Minibinder mutations against proteinase inhibitor I78

Target, proteinase inhibitor I78: MATKEQWPELAGKTGAEAQAAVKADRPDVEVQVMDEGSPCTMDYRTDRVRIFVNTDGKVSGTPMCG

Starting binder: PVERAMRRMKREVVDIDPIREVTLTMRRIMREMQAEFMAMPGGREMMEEFGRQAQAYYEEVVADIRAGRHEERRRRNNQ

Here is the predicted structure of the unmutated complex.
Amino acid sequence: MATKEQWPELAGKTGAEAQAAVKADRPDVEVQVMDEGSPCTMDYRTDRVRIFVNTDGKVSGTPMCG
Amino acid sequence: PVERAMRRMKREVVDIDPIREVTLTMRRIMREMQAEFMAMPGGREMMEEFGRQAQAYYEEVVADIRAGRHEERRRRNNQ
């Protein structure tokens, strides 16, 4: 539980559904919902989960700490 | 292992022109290497270092694309 760092089960969900699920599992992390392909920093943070969504509003790939 | 990850990154990115595609490709590789590194002792430190190096490279590639330095990117294609 405290070590969960990835959410493969959220692929294809809406950004809102994914954000709620991540926050429920890890209320301690910052959650960012972003358009896929938006420029972003390549730094690595364990206290952040970025959720990338496609143009359909669906999660692209697997949300994970980073 | 970070050096190998950066070599892979540069090899896969060198032929990509749109910044959107560079961003997506680098993100994919970062996530794949995260899975490998975090299975190892010291994986967090390796990811932090890889992130620093990847960020510096991303900035370089974006600057080259915006400046139209096409020849330098093409030359790197043969590494």
């Amino acid at each position: 539980m405290a070590t969960k760092e990835q959410w493969p089960e959220l692929a294809g969900k809406t950004g809102a559904e994914a954000q709620a699920a991540v926050k429920a599992d890890r209320p301690d992390v910052e959650v960012q919902v972003m358009d896929e392909g938006s420029p972003c920093t390549m730094d690595y943070r364990t206290d952040r989960v970025r959720i990338f969504v496609n143009t359909d509003g669906k999660v692209s790939g697997t949300p994970m700490c980073g | 292992p970070v050096e190998r990850a950066m070599r892979r990154m540069k090899r896969e990115v060198v032929d990509i022109d749109p910044i959107r595609e560079v961003t997506l490709t680098m993100r994919r590789i970062m996530r794949e290497m995260q899975a490998e590194f975090m299975a190892m002792p010291g994986g967090r430190e390796m990811m932090e270092e890889f992130g620093r190096q990847a960020q510096a490279y991303y900035e370089e590639v974006v600057a080259d694309i915006r400046a139209g330095r096409h020849e330098e990117r093409r030359r790197r294609n043969n590494q």

All structures and binding effects described here were inferred by computation, not measured.

1. The M30L design was built from the starting binder, in which Met30, on helix 2, only grazed target Met42. It was predicted to be neither a stronger nor a weaker binder. Leu30 settled against target Met42, while binder Arg44 stopped packing against target Thr46, so the gain and the loss may have cancelled. The starting binder remained the parent sequence.

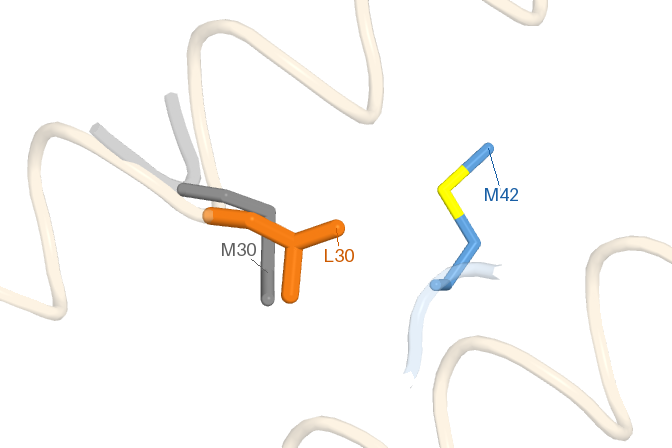
M30L beside target Met42, with the old side chain in gray, the new one in orange and the target in blue. Dashes in these pictures mark polar contacts in a single prediction; the discussion ignores those that don't recur across predictions.

2. T23A+R31M+E48Q changed binder Thr23, which lightly touched target Gly37 to Cys40 and Met42; Arg31, which hydrogen-bonded to the target Thr62 backbone and lay against Met64; and Glu48, which brushed target Tyr44. When these mutations were applied, predicted binding weakened greatly, and they were dropped. The binder could not be placed reliably on the target. Methionine cannot make arginine's hydrogen bond, which may have contributed.

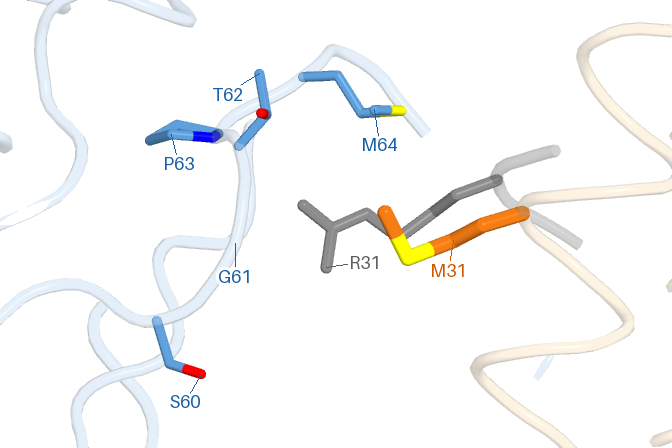
R31M with target residues Ser60 to Met64.

3. R20M+M26H+E48R replaced binder Arg20, which formed a salt bridge with target Glu36 and rested on Gly37; Met26, which lay against target Met42; and Glu48, beside target Tyr44. With these mutations, the modelled binder appeared to bind far less tightly, and the parent sequence stayed. No dependable binding arrangement emerged. Losing the charge pair and putting a polar ring beside the target's methionine were both plausible costs.

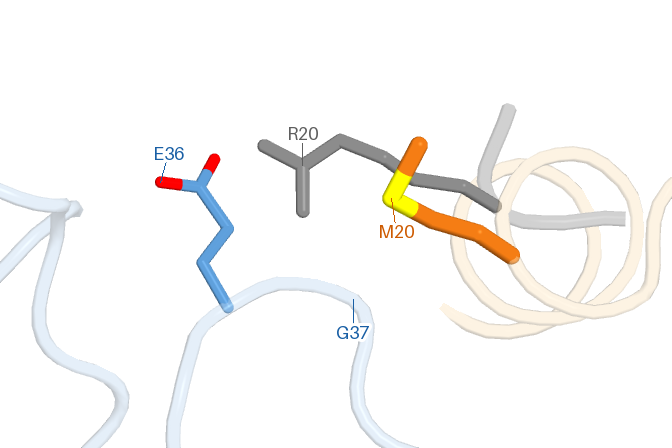
R20M with target Glu36 and Gly37.

4. A change was made to the binder: T23M+R31M+R44W. Thr23 had skimmed the target loop around Pro39, Arg31 had engaged target Thr62 and Met64, and Arg44, on helix 3, had hydrogen-bonded to target Thr46. The predicted outcome was a steep decline, with no trustworthy complex, and the design was discarded. The larger side chains at binder positions 23 and 44 may have crowded the interface, though no mutation was tested alone.

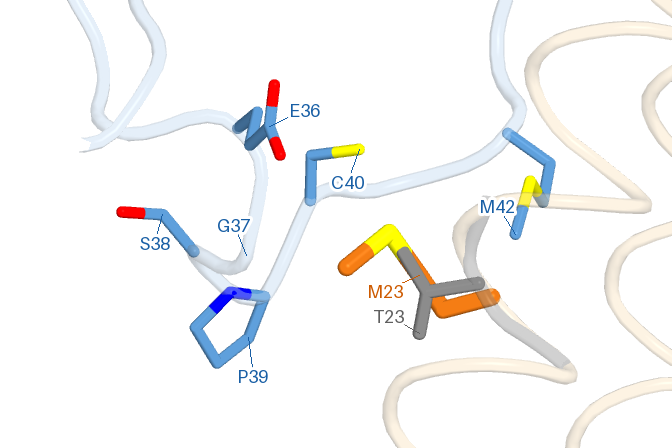
T23M with target Glu36 to Cys40 and Met42.

5. The R44L+M47G+Q55L design altered binder helix 3, where Arg44 contacted target Thr46, Met47 leaned on target Tyr44, and Gln55 met target Thr41 and hydrogen-bonded to the Met42 backbone. It was computed to be much the weaker binder and was not kept. Its position on the target was uncertain. Leucine side chains cannot form hydrogen bonds, and glycine probably removed packing and loosened the helix.

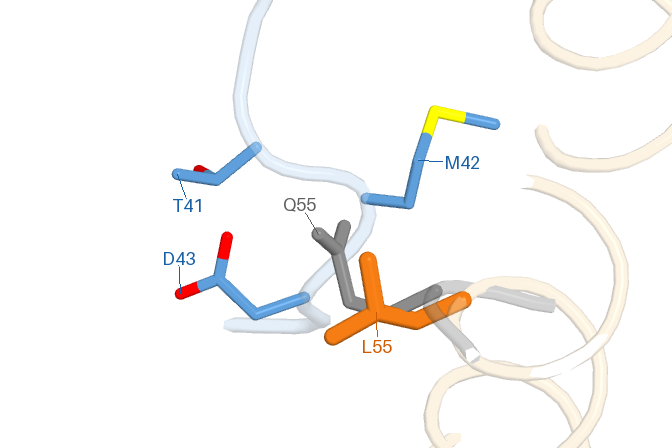
Q55L with target Thr41, Met42 and Asp43.

6. Q34R replaced binder Gln34, on helix 2, which lay against target Tyr44 and hydrogen-bonded to the Cys65 backbone. When it was applied, predicted binding strengthened. Arg34 kept the backbone hydrogen bond, moved its packing to target Met64 and formed a salt bridge with target Glu5; binder Arg27 also gained contact with target Met42. Arginine's length and charge probably let it reach the acid without giving up the backbone. Q34R entered the parent sequence.

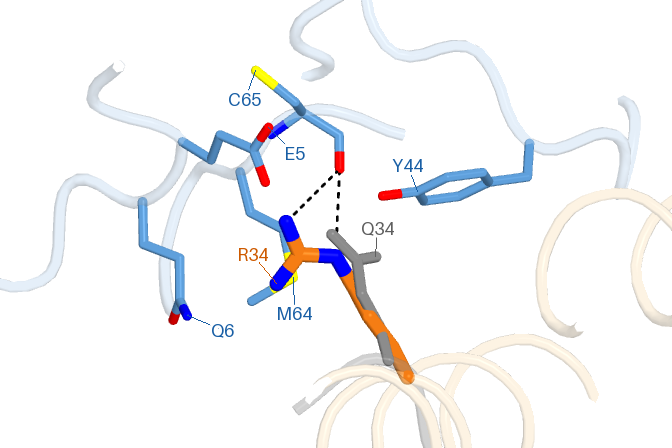
Q34R with target Glu5, Tyr44, Met64 and Cys65.

7. L24S changed binder Leu24, which covered target Gly37 from helix 2. With this mutation, the binder appeared to hold far less tightly in the prediction, so leucine was retained. Ser24 made no lasting contact with the target. Glycine has no side chain and leaves its backbone open to packing, and serine was probably too short and polar to cover it.

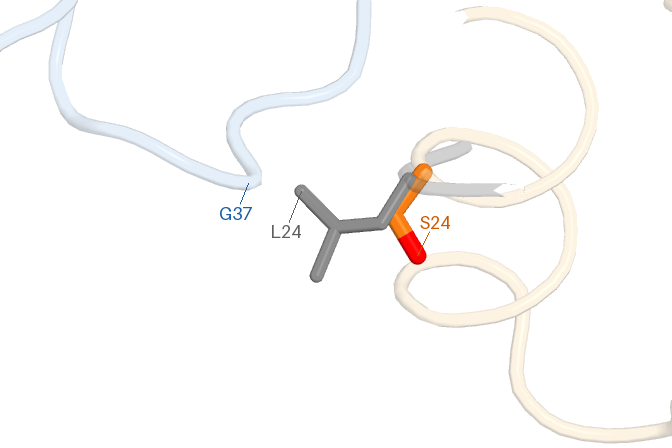
L24S with target Gly37.

8. Two mutations were made in binder helix 3: M47Q+Y58M. Met47 had rested on target Tyr44, and Tyr58 on target Met42. The computed outcome was a large decline, and neither was kept. Both new residues retained those partners, and Gln47 added a hydrogen bond to target Tyr44. Binder Met30 and Ala54 closed onto target Met42, but binder Arg27 lost its packing with target Cys40 and Met42, as did binder Arg44 with target Thr46. These losses may have outweighed the new contacts.

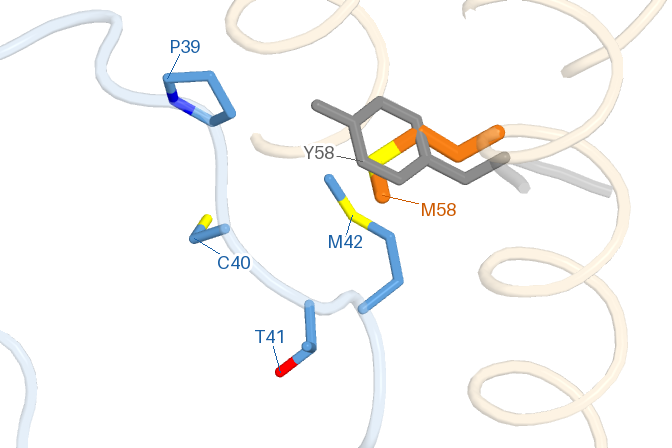
Y58M with target Pro39 to Met42.

9. The E21D+T23E design changed binder Glu21, which had no regular target partner, and Thr23, which grazed the target loop from Gly37 to Met42. It was predicted to bind much more weakly than the parent sequence and was set aside. No reliable complex was obtained. The likelier cause was binder Glu23, a longer, charged side chain facing an uncharged stretch of the target.

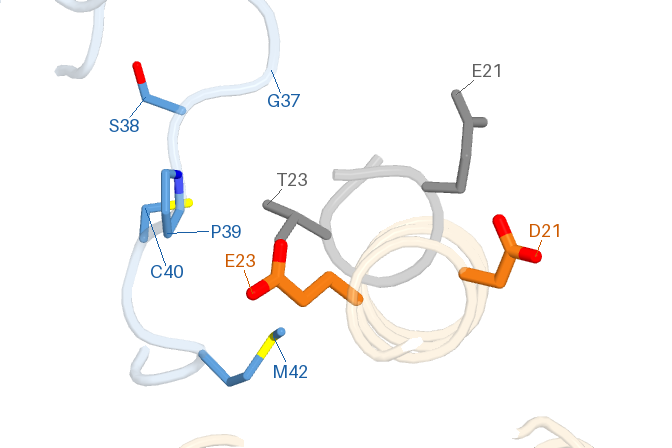
E21D+T23E with target Gly37 to Cys40 and Met42.

10. L24Q+R34L+M38H replaced binder Leu24, on target Gly37; Arg34, which engaged target Glu5, Met64 and Cys65; and Met38, which brushed target Glu5 and Tyr44. When these were applied, modelled binding weakened sharply, and the parent sequence stood. Gln24 still covered target Gly37 and His38 only grazed target Glu5. Leu34 lay against target Tyr44 without the salt bridge or backbone hydrogen bond, whose loss probably contributed.

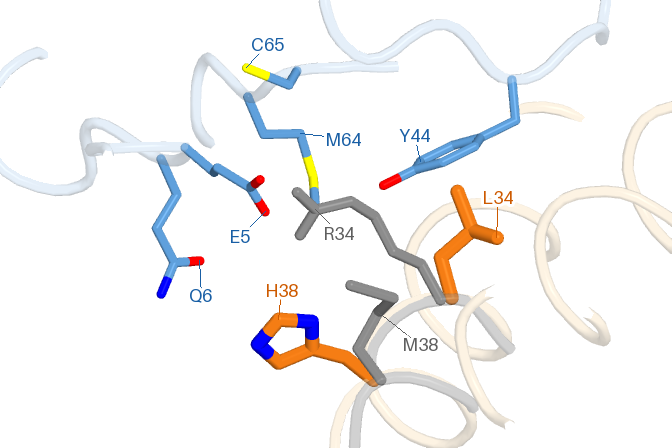
R34L+M38H with target Glu5, Tyr44, Met64 and Cys65.

11. M26Y+R34Q+Q55E changed binder Met26, on target Met42; Arg34, paired with target Glu5; and Gln55, on target Thr41 and Met42. With these mutations, the binder was predicted to bind far less tightly, and none was retained. Tyr26 still met target Met42, and Gln34 and Glu55 kept the hydrogen bonds to the target backbone. However, the salt bridge was gone and binder Arg27 came away from target Cys40 and Met42, either of which could have mattered.

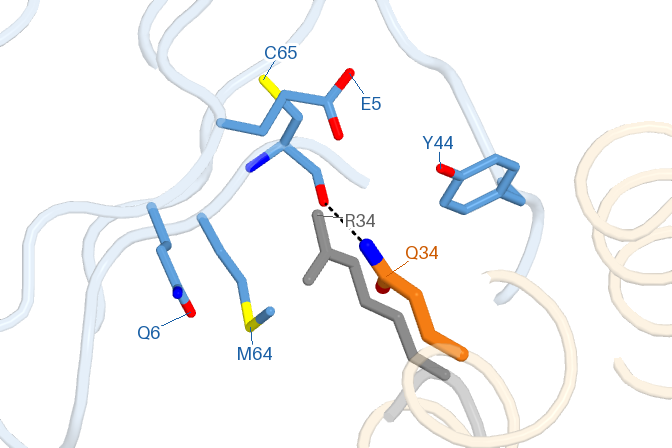
R34Q with target Glu5, Tyr44, Met64 and Cys65.

12. The binder received R27A+R31T+A54M. Arg27 had stretched across target Cys40, Met42 and Phe52, Arg31 had rested on target Met64, and Ala54 had just reached target Met42. The outcome was a large predicted decline, leaving the parent sequence unchanged. Thr31 and Met54 made much the same contacts as before, whereas Ala27 had no stable partner. Uncovering the hydrophobic patch beneath the arginine was the most likely cost.

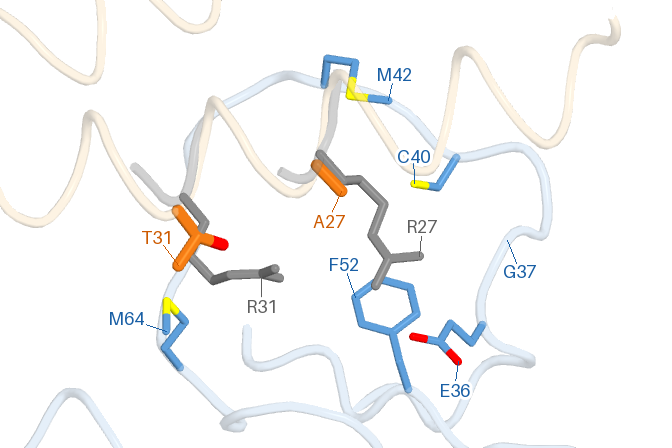
R27A+R31T with target Cys40, Met42, Phe52 and Met64.

13. The A39K+R44H design replaced binder Ala39, which had no consistent target contact, and Arg44, which by then formed a salt bridge with target Glu5 and lay against Thr46. It was predicted to be the stronger binder and became the parent sequence. His44 hydrogen-bonded to target Tyr44 and packed against both it and Thr46, and binder Met38 also settled onto that tyrosine. Lys39 stayed clear of the target, so the fit around the tyrosine was the likelier explanation, although the mutations were not separated.

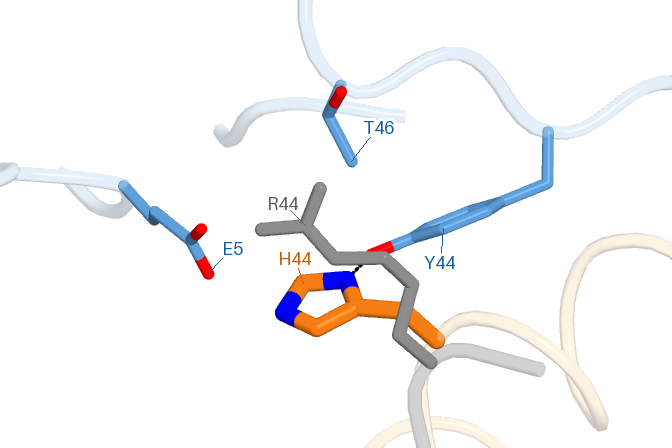
R44H with target Glu5, Tyr44 and Thr46.

14. R34S+M47E+Y58R changed binder Arg34, which held target Glu5, Met64 and Cys65; Met47, on target Tyr44; and Tyr58, on target Met42. When these were applied, computed binding weakened greatly, and they were dropped. The binder had no well-defined placement. Serine was probably too short to replace arginine's contacts, and the new charges may have suited the aromatic and nonpolar target surfaces poorly.

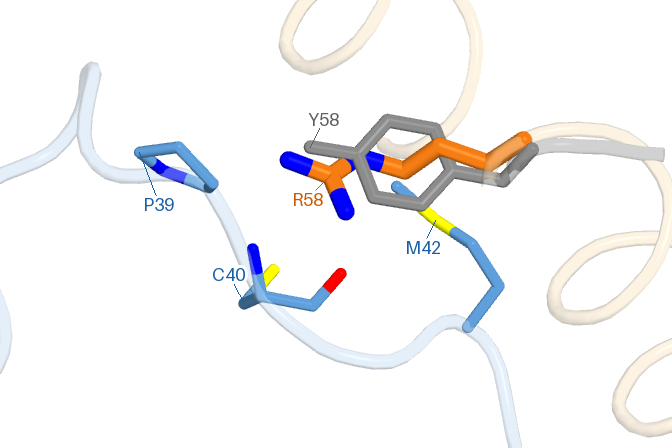
Y58R laid onto the parent sequence's pose, with target Pro39, Cys40 and Met42.

15. I29A+M47H+Y58E replaced binder Ile29, which lacked a steady target partner, along with Met47 and Tyr58, which lay against target Tyr44 and Met42 respectively. With these mutations, the modelled binder appeared to bind much less tightly, and the design was not kept. No convincing complex formed. A charge beside target Met42 may again have been costly, and shortening binder Ile29 could have disturbed the binder's own packing.

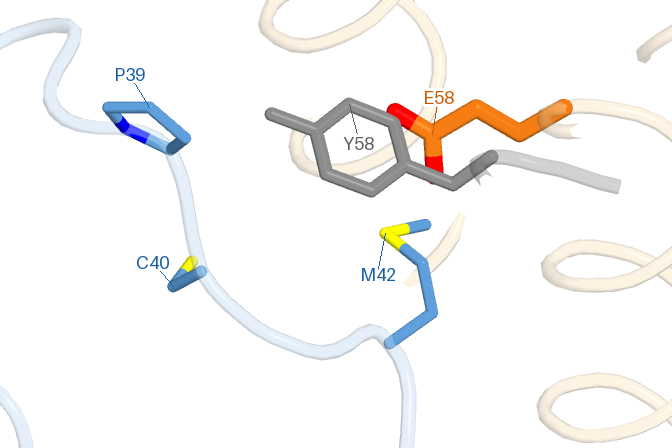
Y58E with target Pro39, Cys40 and Met42.

16. A change was made to the binder: R20I+M30R+H44F. Arg20 had rested on target Gly37, Met30 had grazed target Met42, and His44 had hydrogen-bonded to target Tyr44. The predicted outcome was a steep decline, and the parent sequence stayed. Ile20 scarcely reached target Gly37, and Phe44 kept the packing but lost the hydrogen bond. Arg30 hydrogen-bonded to the backbones of target Met42 and Asp43 but sat near target Arg48 and Arg50, where repulsion may have offset those bonds.

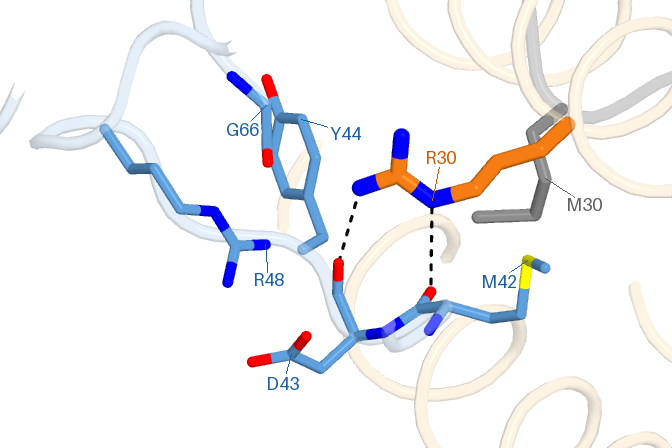
M30R with target Met42, Asp43, Tyr44 and Arg48.

17. The M26K+R34H design changed binder Met26, against target Met42, and Arg34, in contact with target Glu5, Met64 and Cys65. It was computed to be a far weaker binder and was discarded. Its contacts could not be assigned reliably. Lysine brought charge to a nonpolar contact, while histidine, shorter than arginine and mostly neutral, probably could not sustain the salt bridge.

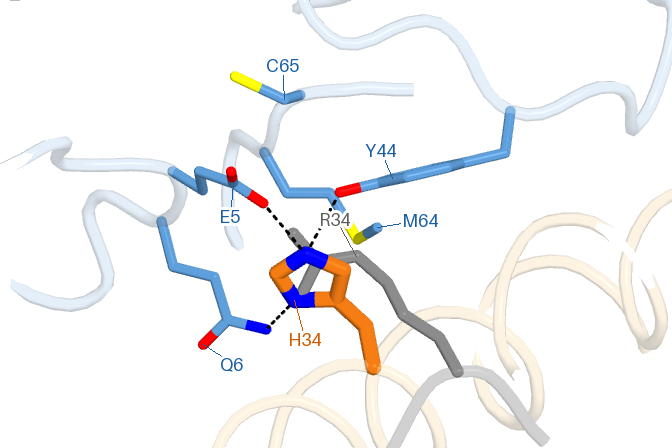
R34H with target Glu5, Tyr44, Met64 and Cys65.

18. I19T+R27L+R31Y replaced binder Ile19, which brushed target Pro39; Arg27, across target Cys40, Met42 and Phe52; and Arg31, on target Met64. When these were applied, predicted binding weakened, and the parent sequence was retained. Thr19 lost its light contact, but Leu27 kept arginine's partners and Tyr31 reached target Phe52 as well as Met64. With packing so well preserved, the contacts did not clearly explain the decline.

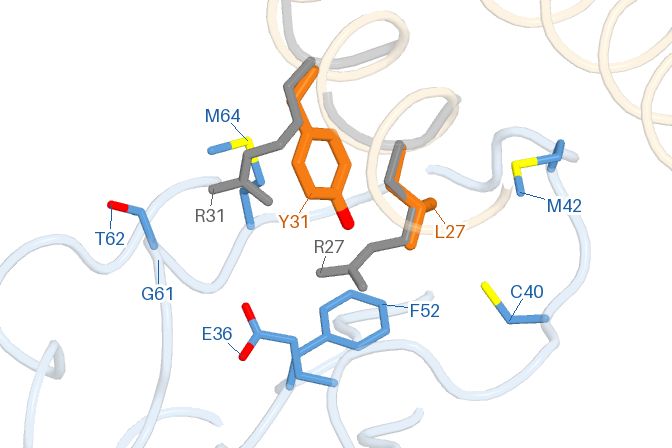
R27L+R31Y with target Cys40, Met42, Phe52 and Met64.

19. P18T+M30L+M33A changed binder Pro18, in a loop, and Met33, on helix 2, neither in steady contact with the target, along with Met30, which grazed target Met42. With these mutations, the binder was predicted to bind more tightly, and all were kept. Leu30 fitted against target Met42 and binder Ile19 closed onto target Pro39, while Thr18 and Ala33 stayed off the interface. M30L alone had been neutral in design 1, so the gain probably depended on the accompanying or previously adopted mutations.

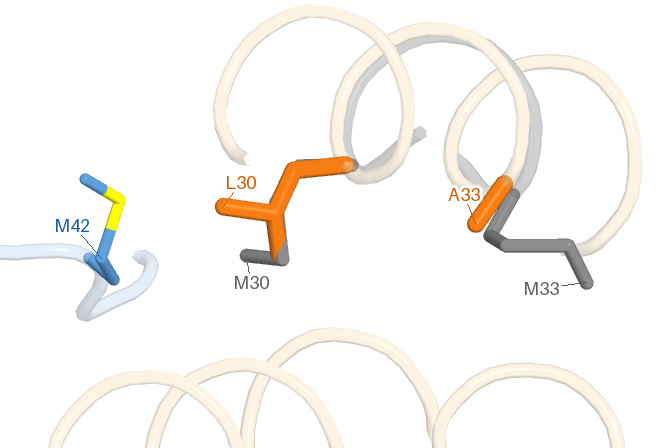
M30L+M33A with target Met42.

The best design overall was design 19, which carried P18T+M30L+M33A+Q34R+A39K+R44H. It was predicted to bind far better than the starting binder, and its interface was modelled with confidence.

Final binder: PVERAMRRMKREVVDIDTIREVTLTMRRILREARAEFMKMPGGHEMMEEFGRQAQAYYEEVVADIRAGRHEERRRRNNQ

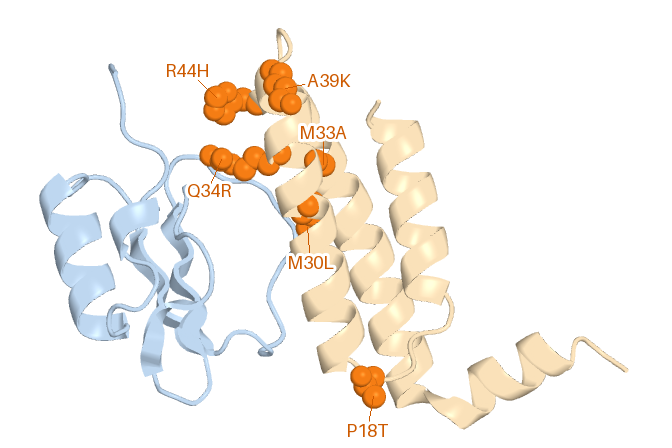
The final complex, with the target in pale blue, the binder in pale orange and side chains that differ from the start as orange spheres.

The predictions favored a binder that covered the target's Gly37 to Tyr44 loop with helices 2 and 3. Target Met42 was surrounded by hydrophobic or aromatic side chains, binder Met26, Leu30 and Tyr58, while the long binder Arg27 spanned target Cys40, Met42 and Phe52. Binder Arg20 and Leu24 covered target Gly37, binder Ile19 met target Pro39, and binder Arg31 lay on target Met64. Target Tyr44 was enclosed by binder Met38, Met47, Glu48 and His44, whose ring could both pack and hydrogen-bond. Binder Gln55 supplied a hydrogen bond to the target Met42 backbone.

The clearest predicted preferences, each isolated by a single mutation, were for leucine's bulk at binder position 24 and for arginine at 34, where it reached both target Glu5 and the Cys65 backbone. Less certainly, because mutations came together, the predictions disfavored shrinking binder position 27, replacing binder Thr23 or Met47, and adding charge around target Met42 at binder positions 26, 30 or 58, including positive charge near target Arg48 and Arg50.